Client: Which surface of the target does this binder cover? The target is a TetR family transcriptional regulator C-terminal domain-containing protein from Neobacillus, and the binder is an 84-residue miniprotein.
Target sequence: MRVPFARFFDYIYENRKFFSILFENKSIETNLFNLIKNLIETRRNNKQKELPKSYVSIDILTASLMGIIIWWIKDGIHYSSEYIANQISLMYK
Starting binder, the first reference: SSSSSEERKLMMKISLFLVLFAVLFAAILASDEDSAEELLEAALDALDKVDAILESADDDNIDEAEKEVEKEEKKVLKKAKKAL

The predicted pose of the binder on its target:
Amino acid sequence: MRVPFARFFDYIYENRKFFSILFENKSIETNLFNLIKNLIETRRNNKQKELPKSYVSIDILTASLMGIIIWWIKDGIHYSSEYIANQISLMYK
Amino acid sequence: SSSSSEERKLMMKISLFLVLFAVLFAAILASDEDSAEELLEAALDALDKVDAILESADDDNIDEAEKEVEKEEKKVLKKAKKAL
């Protein structure tokens, strides 16, 4: 498990009440979704030659990644930051 | 207005958290492990800088603080795009 990766989830955990309130706001969810989608689209454009079948739907990939974090903050917080980081790494490697 | 700087600090903290989430996903999808590590370290550095900026910000310097926070966020997002 990479230390900087786990530290990011530690920060989210330490501020989880704040994040929980944030994600009740639809405008904030939309801004996050669009920001993540923009970054994923950049990756697809950079890797278009090498990954034709792996990246069929950016919207679904964005929604799945965002959904994991939101679920963790709201319902899955009993899992450690390190556990969540490792699970995400295994899913999207 | 009387609580304007505290509200603006809250909005900047929200923006920072959005950027941090986006950076986290970029690190997951980065082209290689070294790129992901560099991105995460840059984001942690930016987090420390923004926290210090917001801690010292008041009504007298809030406009300056906001510009500095925006610069740090743009720098991290630019690095995230390069890592992908």

Consultant: It covers a largely greasy surface built from target helices. F5, F8 and Y11 lie towards one side, F18, F19, L22 and F23 form an aromatic-rich patch, and L32, L35, I36, L39, L65 and I69 extend it. Positive charges sit among them, notably R7 and R43. The binder's helix 1 supplies most of the contacts, helix 2 meets P4 to Y11, and the C-terminal end reaches L39 and R43. Everything I describe, structures and verdicts alike, is what a structure prediction model expects, not a measurement, and real binding may differ.

Client: Can you tell me whether F17Y, F21L and L84M together improve or worsen binding to the target?

Consultant: Neither; the variant is predicted to be neutral, so the reference stays. In helix 1, Y17 keeps F17's contacts with Y11, F18, F19 and L22 and adds a hydrogen bond to N15. L21 keeps F19, F23 and L32 but gives up I12 and I69. At the C-terminus, M84 still touches L39 and R43. Gains and losses plausibly offset each other.

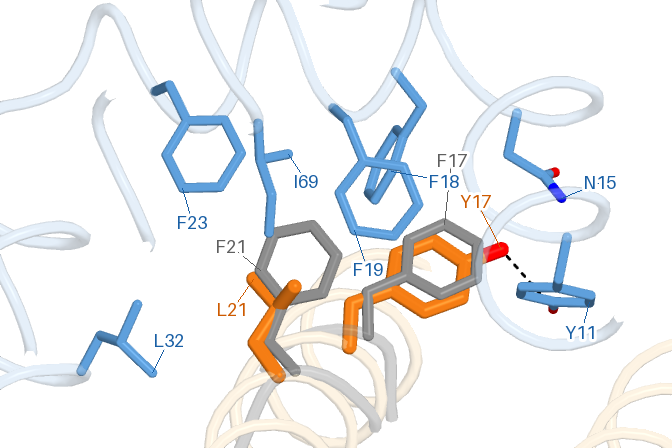
Close-up of F17Y and F21L, with the old side chains in gray, the new ones in orange and target residues including Y11, N15, F19 and I69 in blue. Here and below, any dashes link polar atoms that lie close in one sampled model; some don't hold up in repeat predictions, and the text doesn't count them.

Client: Tighter or looser binding after V23W, L29R and L77N?

Consultant: Looser, by prediction, and the reference stays. In the reference, L29, near the end of helix 1, lies against I40 and R43, while V23 and L77 only graze L39 and its surroundings. With the substitutions, the model settles on no clear arrangement, so new contacts can't be read. A likely factor is R29, which puts a positive charge where R43 already carries one.

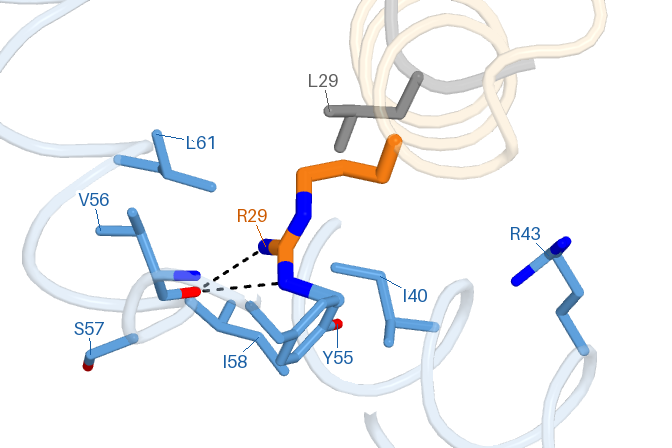
Close-up of L29R near target residues I40, R43 and L61.

Client: Give a verdict on L20I, L44F and L77I: tighter, looser, or same binding?

Consultant: Same, as far as the model can tell, and the reference is unchanged. I20 in helix 1 and F44 in helix 2 both leave F8 for Y11, and F44 also leaves R7. I77 in helix 3 makes no lasting contact. All three replacements are still greasy, which may be why little changes overall.

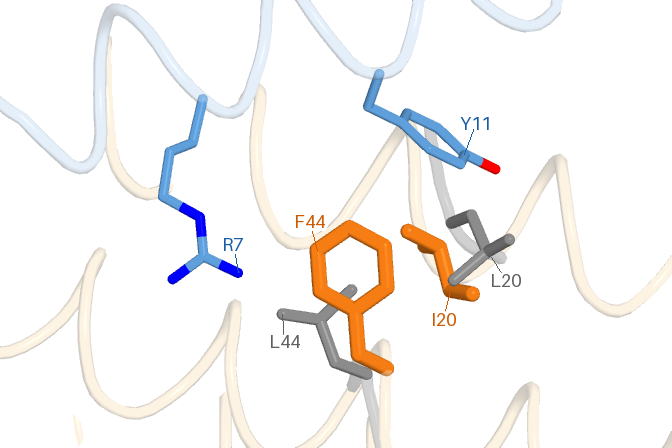
Close-up of L20I and L44F near target residues R7 and Y11, with the old binder laid onto the new pose.

Client: How would F21L, L24F and S31D change the binder's engagement with the target?

Consultant: It strengthens engagement, by a large predicted margin, and all three substitutions enter the reference. F24 keeps L24's contacts with F5, F8 and F9 and adds I88. L21 gives up I12 and I69 but gains F8. D31, in the loop after helix 1, forms a salt bridge with R43, where S31 only brushed K47. The added aromatic surface and the new opposite-charge pair are plausible reasons, though the variant doesn't separate them.

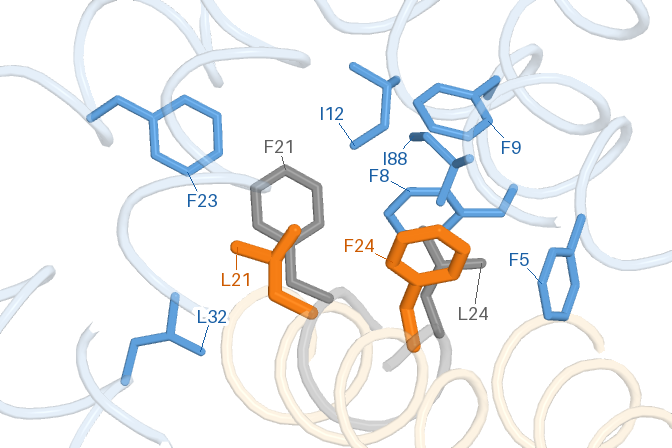
Close-up of F21L and L24F near target residues F5, F8, F9, F23 and I88.

Client: Predict the outcome of F17I, A22F and D51F on complex formation with the target.

Consultant: Complex formation is predicted to be strongly disfavoured, so the reference stays. F17 rests among Y11, F18 and F19, A22 touches L35, and D51 in helix 2 barely reaches Y11. After the change, the model finds no arrangement it trusts. I17 lacks the ring that suits those aromatic neighbours, which may contribute, but the three effects can't be told apart.

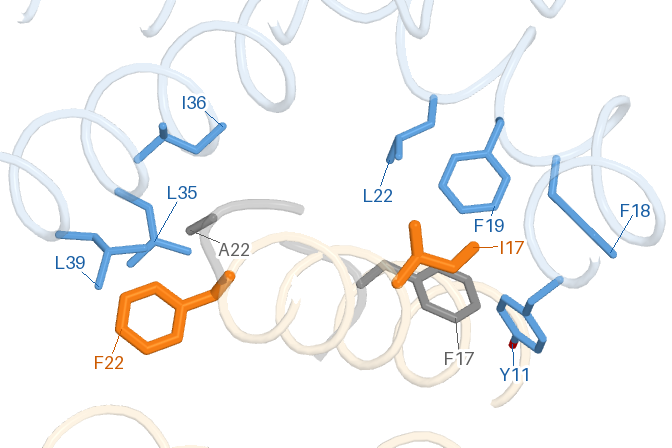
Close-up of F17I and A22F near target residues Y11, F18, F19, L35 and L39.

Client: True or false: with F24R and D45K, the binder no longer binds the target as well as the reference.

Consultant: True, it is predicted to bind far less well, and the reference stays. R24 loses F24's hold on F8, F9 and I88 and merely grazes F5 and A85. In helix 2, D45 had a salt bridge with R7; K45 has no stable partner. The binder also shifts on the surface. The likely reason is charge: one positive group enters a greasy site, and another faces R7.

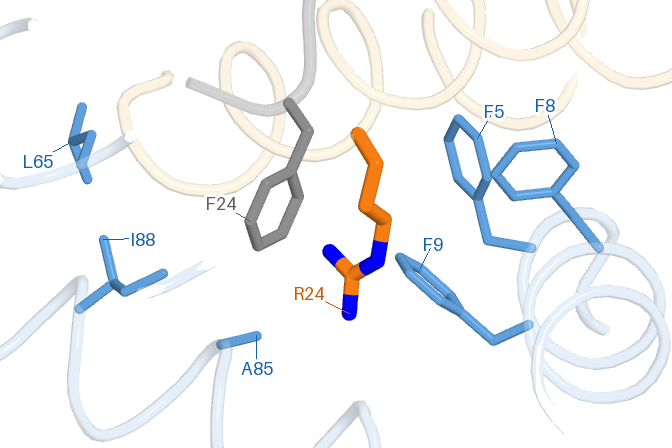
Close-up of F24R near target residues F5, F8, F9, A85 and I88.

Client: Can you tell me whether I14M, A22F and L40M improve or worsen binding to the target?

Consultant: The variant is predicted to worsen it, and the reference stays. M14 in helix 1 keeps L22 but trades F18 for I28. F22 trades L35 for L39. M40 in helix 2 holds the same P4, F5 and F8 contacts as L40. Phenylalanine is much bulkier than alanine, so crowding at position 22 is a possible cause, not an isolated one.

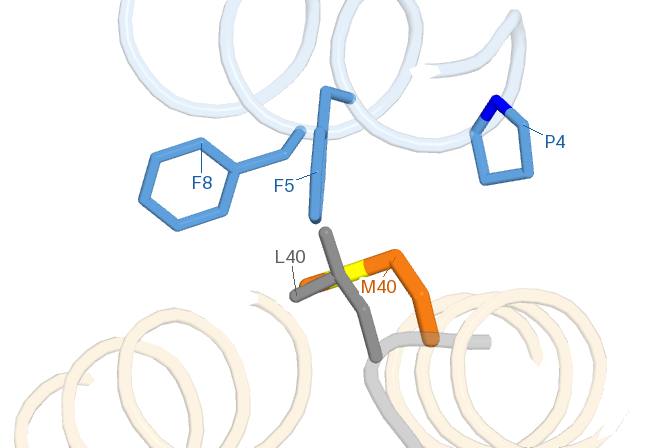
Close-up of L40M near target residues P4, F5 and F8.

Client: Tighter or looser binding after L18I, A22S and L44A?

Consultant: Much looser, the model predicts, and the reference stays. I18 in helix 1 actually touches more residues, adding N31, L32 and L35 to I28, and S22 still meets L35. In helix 2, however, A44 keeps R7 and loses F8 and Y11. Alanine's smaller greasy surface may explain part of the drop, but the variant doesn't isolate it.

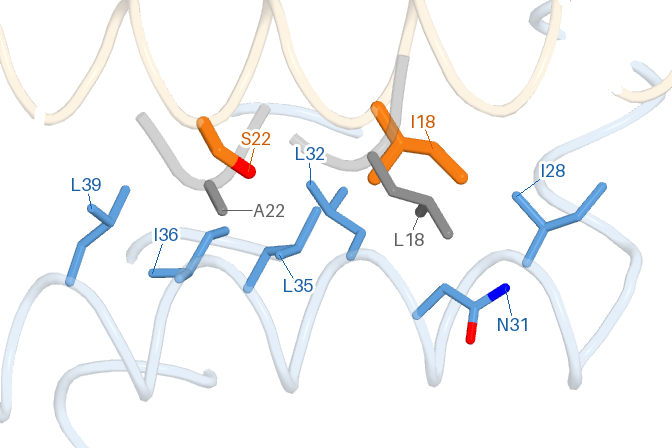
Close-up of L18I and A22S near target residues I28, N31, L32 and L35.

Client: Give a verdict on L21V and L84R: tighter, looser, or same binding?

Consultant: Looser, by prediction, and the reference stays. V21 holds F8 and L32 but drops F19 and F23. At the C-terminus, L84 touched L39 and R43, whereas R84 has no settled contact. Valine's smaller size and the like charges of R84 and R43 are both plausible contributors.

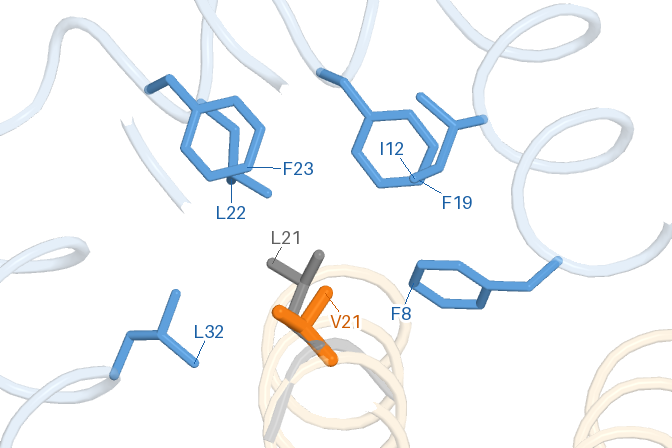
Close-up of L21V near target residues F8, F19, F23 and L32.

Client: How would F17M, F24Y and F25W change the binder's engagement with the target?

Consultant: It weakens engagement, by a large predicted margin, and the reference stays. M17 keeps Y11, F18 and F19. Y24 keeps F5, F8 and F9 but swaps I88 for L65, and W25 keeps I36, T62 and L65 while losing L32 and M66. Nearby, I28 loses F5, and L40 loses P4 and F8. These modest shifts don't fully explain so large a drop.

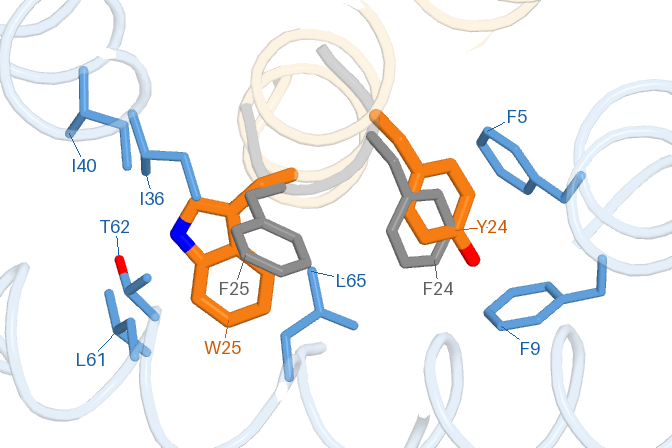
Close-up of F24Y and F25W near target residues F5, F9, I36, T62 and L65.

Client: Predict the outcome of F17Y, I28P and L44I on complex formation with the target.

Consultant: Complex formation is predicted to be favoured, and all three substitutions join the reference. Y17 forms a hydrogen bond with Y11 and keeps F19, though it leaves F18. P28, near the end of helix 1, exchanges F5 and Y92 for A85, I88 and S89. I44 keeps R7 and F8 and trades Y11 for P4. Tyrosine's ability to hydrogen-bond while staying aromatic may help, but no single substitution can claim the gain.

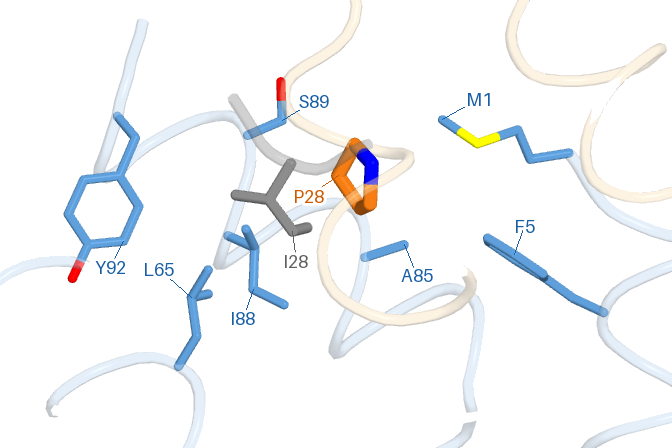
Close-up of I28P near target residues F5, A85, I88, S89 and Y92.

Client: True or false: with I14W, L18F and L29Q, the binder no longer binds the target as well as the reference.

Consultant: True, it is predicted to bind far less well, and the reference stays. I14 had touched F18 and L22; L18 had touched F23, I28, N31 and L32; and L29 had rested on R43 and Y92. The model now offers no dependable placement. Two much larger rings in helix 1 may not fit the space, though that is only an inference.

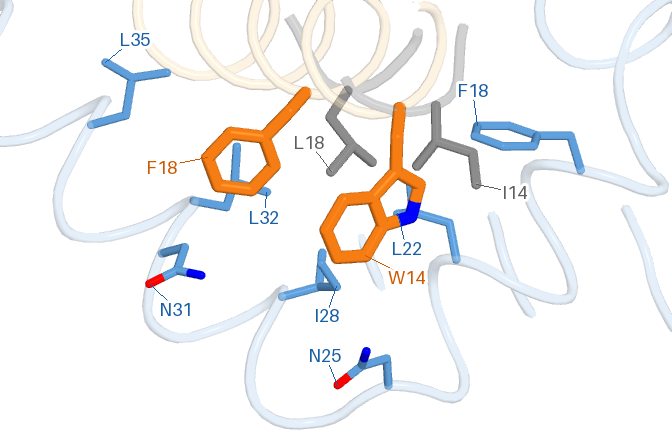
Close-up of I14W and L18F near target residues F18, L22, I28, N31 and L32.

Client: Can you tell me whether A22L, P28W and A80L improve or worsen binding to the target?

Consultant: The variant is predicted to worsen it greatly, and the reference stays. W28 reaches R2, F5, L65, I88 and Y92, L22 keeps L35 and I36, and L80 in helix 3 gains firmer contact with L39. Yet the binder shifts, and L18 loses F23, I28 and N31. The added bulk may force that movement, so local contacts come at a cost elsewhere.

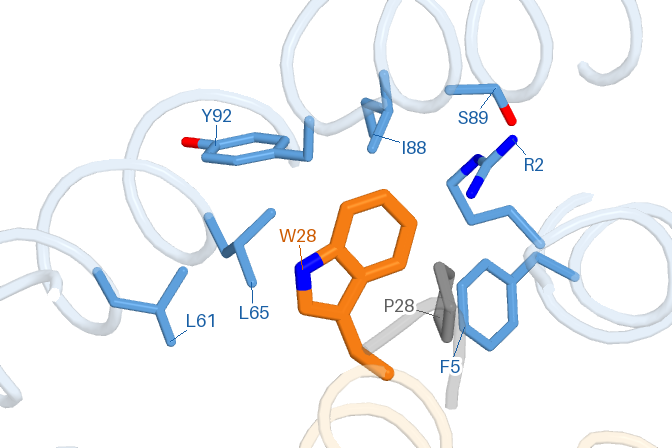
Close-up of P28W near target residues R2, F5, L65, I88 and Y92.

Client: Tighter or looser binding after P28A, A30P and A80I?

Consultant: Much looser, by prediction, and the reference stays. A28 only skims F5, L65 and Y92, losing P28's contacts with A85, I88 and S89. P30, in the loop, grazes Y92 instead of K93, and I80 barely reaches L39, as A80 did. The pose moves too. Alanine's smaller side chain may anchor position 28 less well, but the substitutions aren't separated.

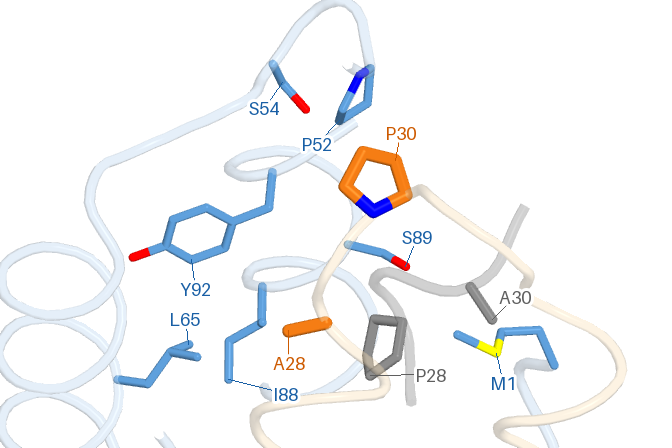
Close-up of P28A and A30P near target residues L65, I88, S89 and Y92.

Client: Give a verdict on Y17G, L18I and P28E: tighter, looser, or same binding?

Consultant: Much looser, the model predicts, and the reference stays. G17 loses the hydrogen bond to Y11 and barely meets F19. I18 keeps I28, N31 and L32 but not F23. E28 gains a hydrogen bond to S89 and contact with F5, but leaves A85 and I88. Glycine has no side chain to fill an aromatic site, a likely part of the loss.

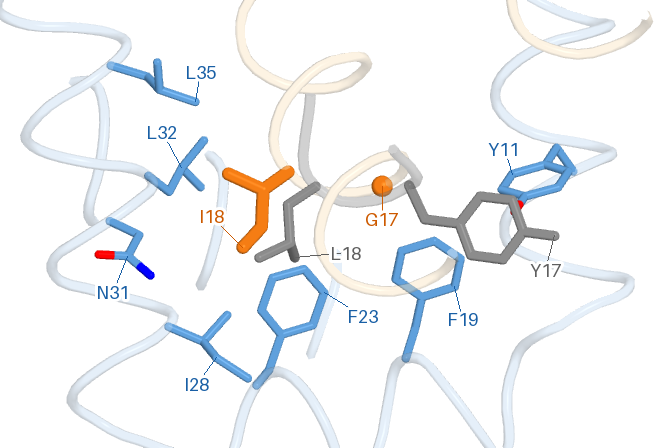
Close-up of Y17G and L18I near target residues Y11, F19, F23, I28 and L32.

Client: How would L10F and F25V change the binder's engagement with the target?

Consultant: It strengthens engagement, by prediction, and both substitutions enter the reference. F10, early in helix 1, rests firmly on F18, which L10 only grazed. V25 keeps I69 and I88, gains I36 and L65, and gives up I68, W72 and I84. F24 picks up W72 and I84, while L18 loses F23 and N31. The smaller valine may leave F24 more room, though the two substitutions aren't tested apart.

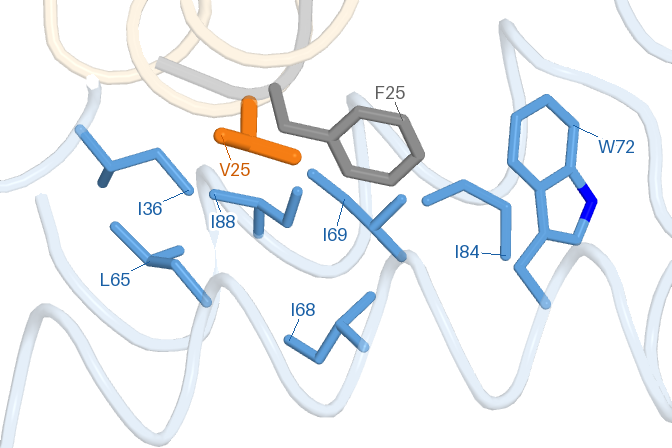
Close-up of F25V near target residues I36, L65, I69, W72 and I88.

Client: Which design is the overall best, and what does it carry?

Consultant: This last reference is, and it is predicted to bind far more tightly than the starting binder. It carries L10F, F17Y, F21L, L24F, F25V, I28P, S31D and L44I.
Final binder: SSSSSEERKFMMKISLYLVLLAVFVAAPLADDEDSAEELLEAAIDALDKVDAILESADDDNIDEAEKEVEKEEKKVLKKAKKAL

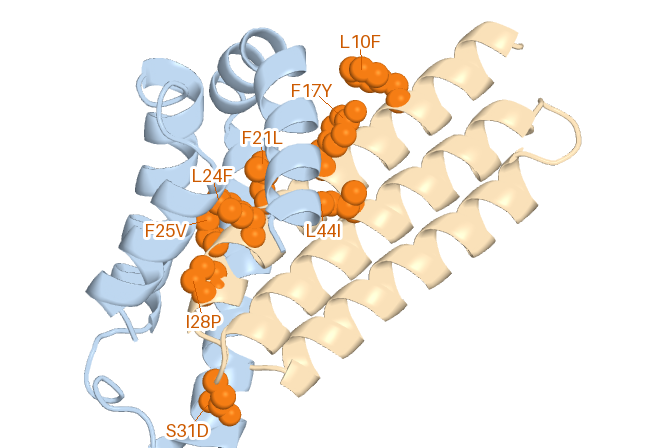
The whole final complex, with the target in pale blue, the binder in pale orange and the side chains that differ from the start as orange spheres.

Client: So what does this target want from a binder?

Consultant: The predictions favor a greasy helix 1 with each side chain sized to its place. Position 24 carries much of the interface: phenylalanine meets F5, F8, W72 and I84, and both variants that replace it, with arginine or tyrosine, fare far worse. Position 17 favors an aromatic residue, since isoleucine, methionine and glycine all appear in much weaker variants. Leucine suits 18 and 21, alanine suits 22, and valine at 25 looks better than tryptophan. Proline at 28 outlasts tryptophan, alanine and glutamate. In helix 2, position 44 favors a greasy side chain larger than alanine.

Acids belong near the target's positive charges: in the final model, D45 and D48 pair with R7, and D31 pairs with K47. What to avoid is added positive charge at 24, 29, 45 or 84, and extra bulk at 22 or 28. Most of these substitutions were made in groups, so each lesson is a lean, not a proof.